The target was a nucleotidyltransferase domain-containing protein from Streptococcus: MDKDSIIIEAMAGIELSLTMEKNAREKYKAIYNYIESKGLEYDFIPQGSFLIGTAIRPFRGDKDGNYDLDVLTISRSLKTMITPGEVKNKLGDCLKDNQIYANKLETEDENCWTLQYAEVSDGIGFALDLVPAVNEVVDNLIPYNDKIVFITQKSNNSYDWRRSNSLGFGDWFLDINKNFLTTELMERQSRSLIENHYYATIDDIPKYAYKTNLQRAIQFVKRHRDMFFSKNNGNKPSTILVTALITDSVKTTPFLSISDIISQFVKDFQSDSISIKKKSKVTNPVDSFDNLADGMTSRDWQAINDWIVKLGELINSTNERNIKLSLQRNINPKAFGDLSKITTKNIVPVKPWRAVID

The starting design was an 85-residue minibinder: SKKKEAKKAFEKLYKKLKKLKKNGGSSDDLQKAAAKEDKSKYPYPKLVMEAFLMYFRQAKADGKLDQDELQVFQALFLFIKKLFE

Here is the predicted structure of the unmutated complex.
Amino acid sequence: MDKDSIIIEAMAGIELSLTMEKNAREKYKAIYNYIESKGLEYDFIPQGSFLIGTAIRPFRGDKDGNYDLDVLTISRSLKTMITPGEVKNKLGDCLKDNQIYANKLETEDENCWTLQYAEVSDGIGFALDLVPAVNEVVDNLIPYNDKIVFITQKSNNSYDWRRSNSLGFGDWFLDINKNFLTTELMERQSRSLIENHYYATIDDIPKYAYKTNLQRAIQFVKRHRDMFFSKNNGNKPSTILVTALITDSVKTTPFLSISDIISQFVKDFQSDSISIKKKSKVTNPVDSFDNLADGMTSRDWQAINDWIVKLGELINSTNERNIKLSLQRNINPKAFGDLSKITTKNIVPVKPWRAVID
Amino acid sequence: SKKKEAKKAFEKLYKKLKKLKKNGGSSDDLQKAAAKEDKSKYPYPKLVMEAFLMYFRQAKADGKLDQDELQVFQALFLFIKKLFE
């Protein structure tokens, strides 16, 4: 049984399609051009799953949810010359001044302005999260601290700055991820860059046409998380927490297969009794003062442990039919067709000749 | 020609990184050295990547991709990717 091939087949339906990625890029460019046309001085930088190549189709309720693109919108104003309320509200007011964007704008969120685009591909909508921020000069002698920004945070009727190193986190992840580049993968990515540059327009969002085993393992675990917590009580762990834990588990073993990465993550998680028996601290790899598990209760950690047990049952299974059934239930309901028709493949007749029990 | 210019720029960086590796450079040393390259020397990123792919495939075909050479090609690849961003 080639477990990685079965996992990859199931994952084909939970990745973003080319149409979904193209739509995100088009919406990104259009709103940047609009804001620039109004004389606002913001730089747009993708962050999160699009930055690191781990985007998936989220699962919410009983179906695939809207996918989103997370964008830092960095004012060119100095932090000392502008308030967080001014940064956030200049952007928000600009969006409200355009009837098309005003109609798509969600209620103001704590850290962002969100535009909802209805059913843009395969009956699935798209969300564009604009996170207002400013730069600040930060000590660039500490690894990954050269891209720290201050994002805006609304609480009740007041606005504050919040330090964010999401771009430094991206750099940290990508520095580790580069070690997962195989010779085959480098060749495929090289060819893709040559071919796309000849036939594609300029784009400013990173392209991950061919993903590493690390990126794929993270996509898998994120999707399993989404589906587990859609069916079970408890607060699902954040994507940044999950990404950090997986990456840390395998950062020195870049030769692992997708299934072995997931298995190693499960093993390391289960061997750390902090997550089960005590409130756990998970230090952000690019910010020693940031606890990625901040605010998580003992009940939250128990729910995560329950999730990891189920993930481990799937990934450590040795029976091909059971793996395919679990992948249908927990990753992609549309994978592998009707598995009831392959029951005879899992019943191996006893041969000596003429001795068939079934 | 643009092809000749791109190939020459690639070959110069390739030689630089091979020398650094021969002198005991780590994988991180190679990547840092490549990252400090003046990007203005590489105005044709597609043609530079084509040169990379030609040399990479040749090294594979010749059976010359030992661990040291693979680290050199990885550093080259990561730098050339940044020219597209």

The site centred on a largely helical stretch of the target, where hydrophobic Leu181, Met186, Leu193 and Ile194 lay among polar Lys178, Thr183, Glu187, Gln189 and Ser190. The binder met it mainly with its third and fourth helices. All structures and binding outcomes here were computed, not measured.

The first variant, Phe77Leu, changed a fourth-helix residue that lay against the target's Leu181, Met186, Gln189 and Ser190. Predicted binding suffered badly. The binder could no longer be placed on the target with confidence, which suggested that leucine was too small to replace the ring as an anchor.

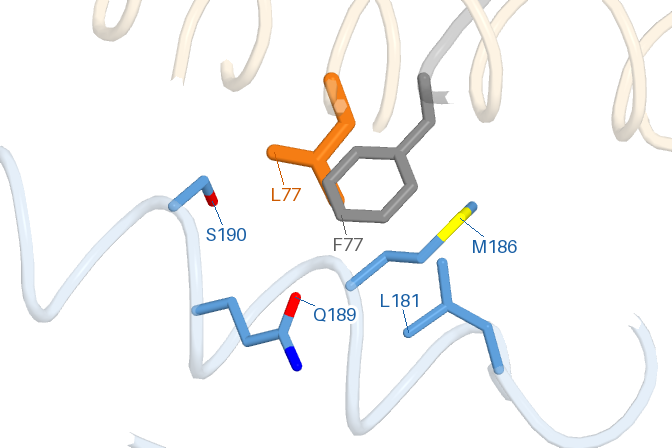
Phe77Leu beside target Leu181, Met186, Gln189 and Ser190, with the old side chain gray, the new one orange and target residues blue. Throughout, dashed lines are the polar contacts of just the one model drawn; the text follows the consensus of the predictions, so the two can differ.

Glu50Asp and Leu78Pro came together, at binder positions that touched the target's Ile194 and Lys178, respectively. Introducing them lowered the predicted affinity sharply. Asp50 still reached Ile194, but Pro78 made no lasting contact, and the binder's Gln74 lost its hydrogen bond to the Lys178 backbone. Proline probably distorted the fourth helix, although neither edit was tested alone.

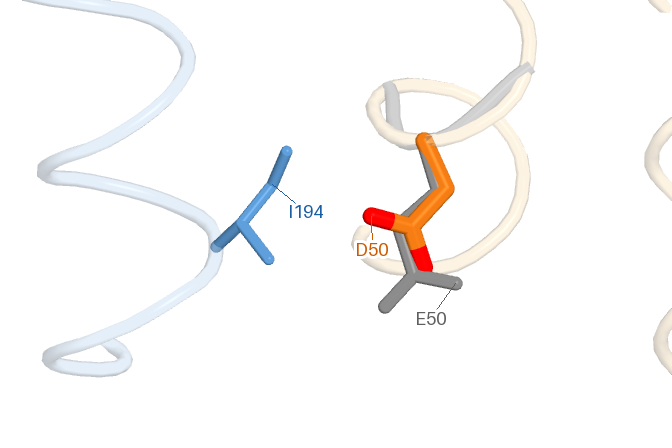
Glu50Asp beside target Ile194, with the old binder laid onto the new pose.

The next variant paired Lys46Leu, in the third helix, with Phe77Tyr. The lysine had touched the target's Ile194 and hydrogen-bonded to its His197, while Phe77 occupied the middle of the site. Built into the starting design, the pair greatly loosened modelled binding. Leu46 met target Ile194, His197 and Tyr198, and Tyr77 kept the ring's contacts and hydrogen-bonded to target Gln189. However, the binder's Lys81 lost its own bond to Gln189, and its Phe84 left target Leu193. The hydroxyl may have displaced these neighbours, but Lys46Leu could also have been responsible.

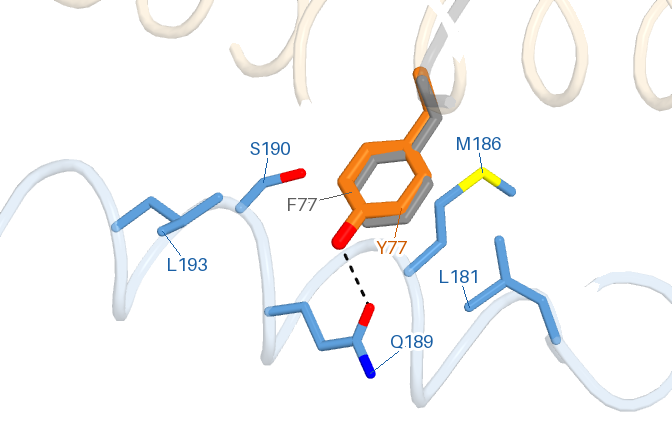
Phe77Tyr among target Leu181, Met186, Gln189, Ser190 and Leu193.

Phe52Leu replaced a third-helix ring that rested on the target's Ser190. It weakened predicted binding severely. Leu52 had no consistent partner, and although the binder's Leu53 picked up Ser190, its Arg57 stopped packing against target Glu187. The ring probably filled a space that leucine could not.

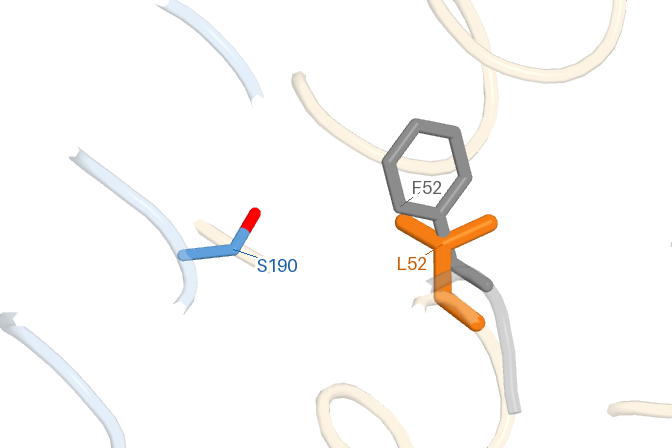
Phe52Leu beside target Ser190.

Gln31Leu altered a second-helix residue that both touched and hydrogen-bonded to the target's Lys178. Its effect was to lower the computed affinity. Leu31 kept the contact but could not accept a hydrogen bond, so that lysine appeared to prefer a polar partner.

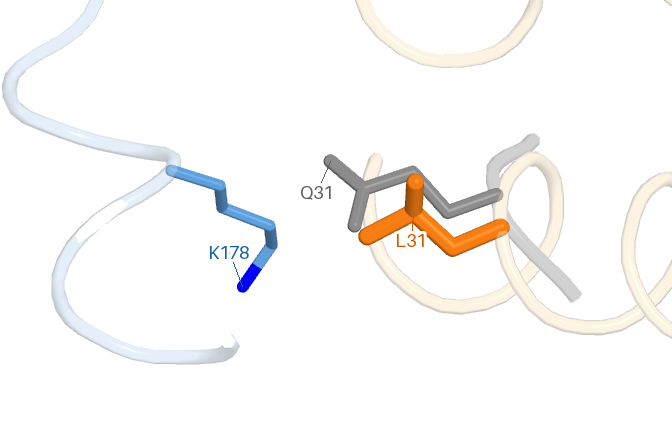
Gln31Leu beside target Lys178.

Glu85Gln neutralised the side chain of the binder's last residue, which had no regular contact with the target. Predicted binding improved, and this became the best design so far. Gln85 settled against the target's Pro206, and the binder's Phe84 reached target Ala200. Removing the charge may have eased the approach to a target loop carrying Asp203 and Asp204.

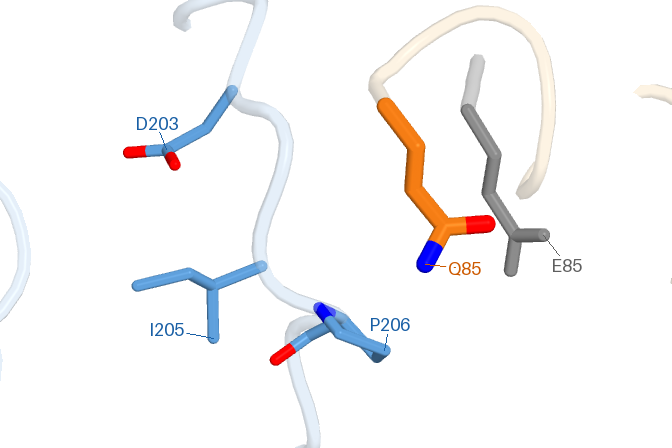
Glu85Gln near target Asp203, Ile205 and Pro206.

With Gln85 carried forward, Asp28Gln changed a second-helix residue that also lacked a steady partner. Introducing it reduced the expected affinity. Gln28 only grazed the target's Asp175, while the binder's Gln74 gained contact with target Met186. The aspartate's charge may have been useful near the target's Lys178.

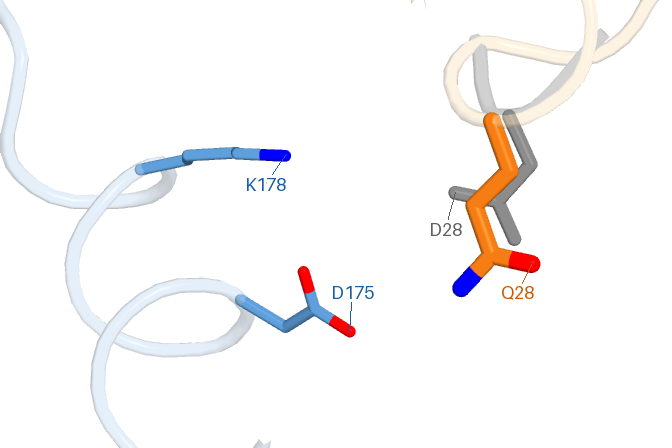
Asp28Gln near target Asp175 and Lys178.

Leu65Phe enlarged a residue in the loop between the third and fourth helices that just brushed the target's Thr183. Engineered into the best design so far, it tightened modelled binding and was kept. Phe65 now sat against Thr183. Elsewhere, the binder's Asp28 formed a salt bridge with target Lys178, its Gln74 bonded to the backbone of target Leu181, and its Phe56 replaced Leu53 against target Glu187. The larger ring plausibly filled a gap and adjusted how the binder was seated.

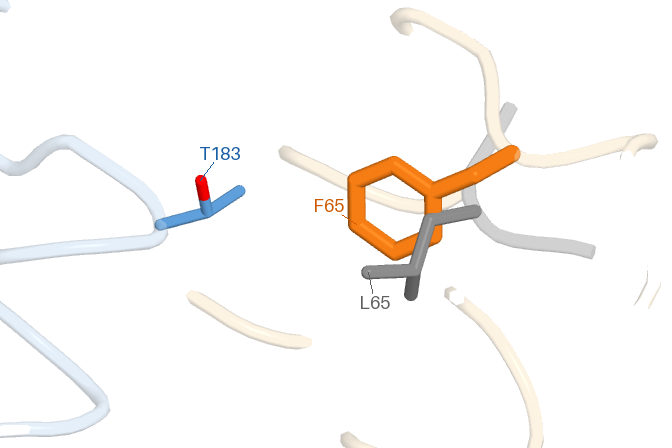
Leu65Phe beside target Thr183.

Phe52Trp enlarged a ring that by now only skimmed the target's Met186 and Ser190. It weakened predicted binding. Trp52 packed against both, but the binder's Lys46 lost a hydrogen bond to the backbone of target Ile194, and its Phe56 ceded target Glu187 to Leu53. Taken with the leucine result, this suggested a space sized for phenylalanine.

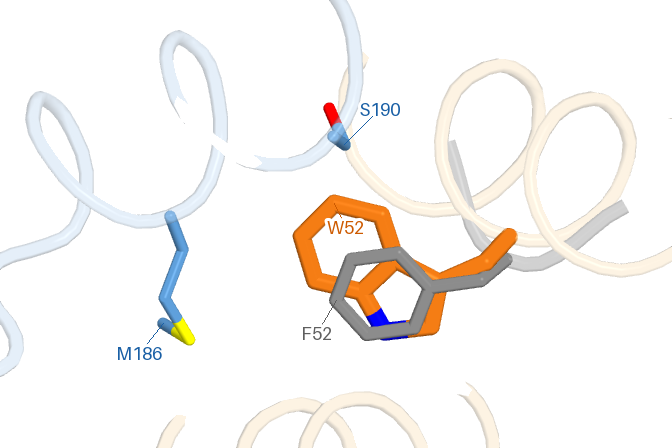
Phe52Trp beside target Met186 and Ser190.

Glu69Met changed a fourth-helix residue with no persistent target contact. It left the computed affinity about the same and was not kept. Methionine found no partner either, so the position probably lay outside the interface.

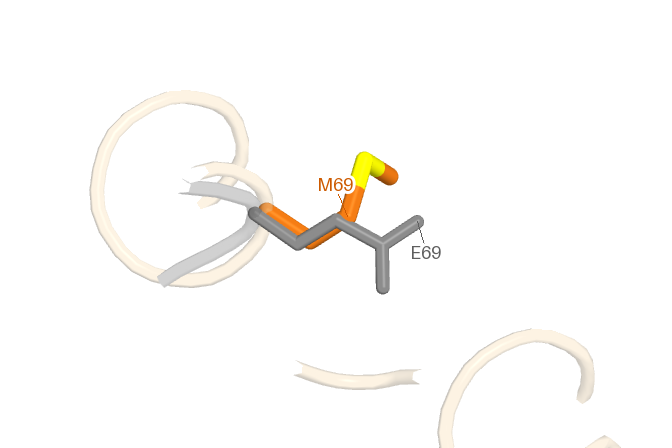
Glu69Met, with no target residue near enough to draw.

Phe52Trp then returned alongside Gln74Arg. In the fourth helix, Gln74 had hydrogen-bonded to the target backbone at Lys178 and Leu181 and lain against Leu181 and Met186. With this pair, predicted binding suffered. Trp52 packed as before, and Arg74 kept the packing but lost both hydrogen bonds; the salt bridge from the binder's Asp28 also went. Glutamine's amide probably suited the backbone better, but tryptophan alone had already been unfavourable, so arginine's share was unclear.

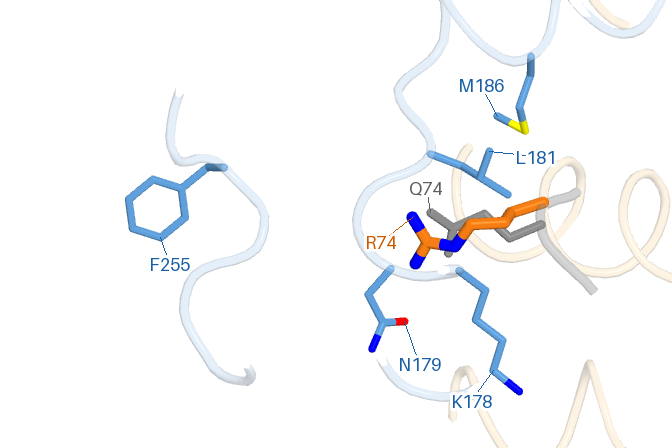
Gln74Arg among target Lys178, Asn179, Leu181, Met186 and Phe255.

Gln31Ser and Lys81Gln were tried together. At this stage Gln31 touched the target's Lys178 without a hydrogen bond, and Lys81, in the fourth helix, bonded to target Gln189. Introducing the pair raised the predicted affinity, and both were carried forward. Ser31 hydrogen-bonded to Lys178, the binder's Ser27 bonded to target Lys178 and Asn179, and Gln81 lay against target Leu193. These gains apparently outweighed losses that included the Asp28 salt bridge, though neither edit could be credited separately.

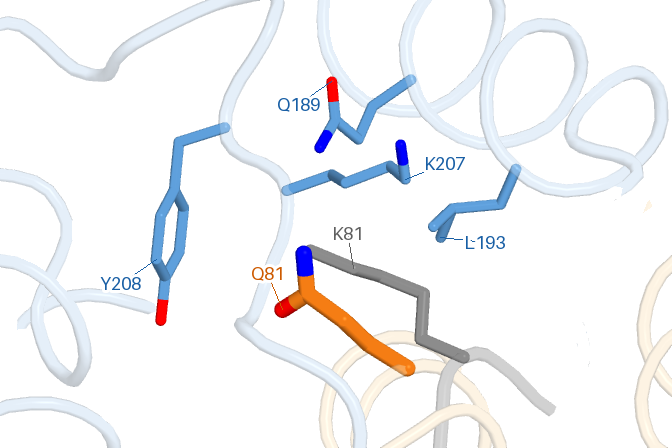
Lys81Gln near target Gln189, Leu193, Lys207 and Tyr208.

Arg57Glu reversed a third-helix charge that formed a salt bridge with the target's Glu187 but also sat close to its Arg191. In the best design so far, it roughly preserved modelled binding and was not adopted. Glu57 now lay near the like-charged Glu187. The arginine's attraction and repulsion may have largely cancelled, but the contacts did not fully explain the tolerance.

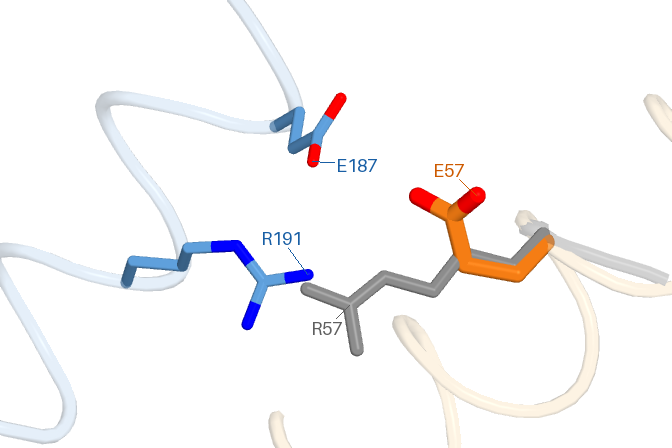
Arg57Glu near target Glu187 and Arg191.

The best design overall carried Gln31Ser, Leu65Phe, Lys81Gln and Glu85Gln, and was predicted, with a confidently modelled interface, to bind far better than the start: SKKKEAKKAFEKLYKKLKKLKKNGGSSDDLSKAAAKEDKSKYPYPKLVMEAFLMYFRQAKADGKFDQDELQVFQALFLFIQKLFQ

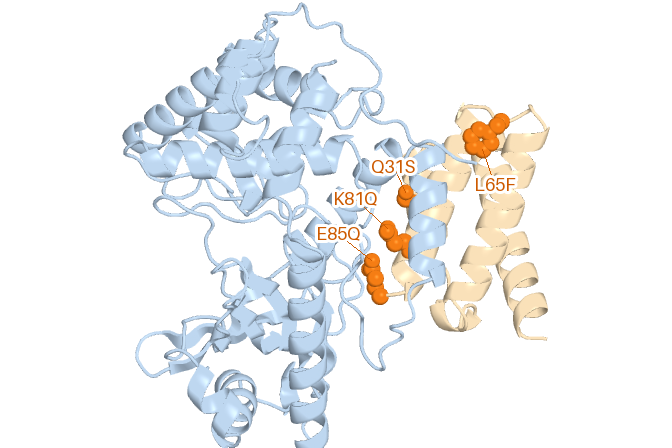
The final complex, with the target pale blue, the binder pale orange and side chains that differ from the start as orange spheres.

The predictions favoured a binder built around phenylalanines: Phe77 on the target's Leu181 and Met186, Phe52 near its Ser190, and Phe65 on its Thr183. The binder's Met49, Leu53, Phe56 and Phe84 completed that hydrophobic face. Around target Lys178 they favoured hydrogen-bonding side chains, here the binder's Ser27, Ser31 and Gln74, and near target Pro206 a neutral residue at binder position 85. They disfavoured leucine at binder positions 31, 52 and 77, tryptophan at 52 and glutamine at 28. Proline at 78, tyrosine at 77 and arginine at 74 also warranted caution, although each was seen only alongside another edit.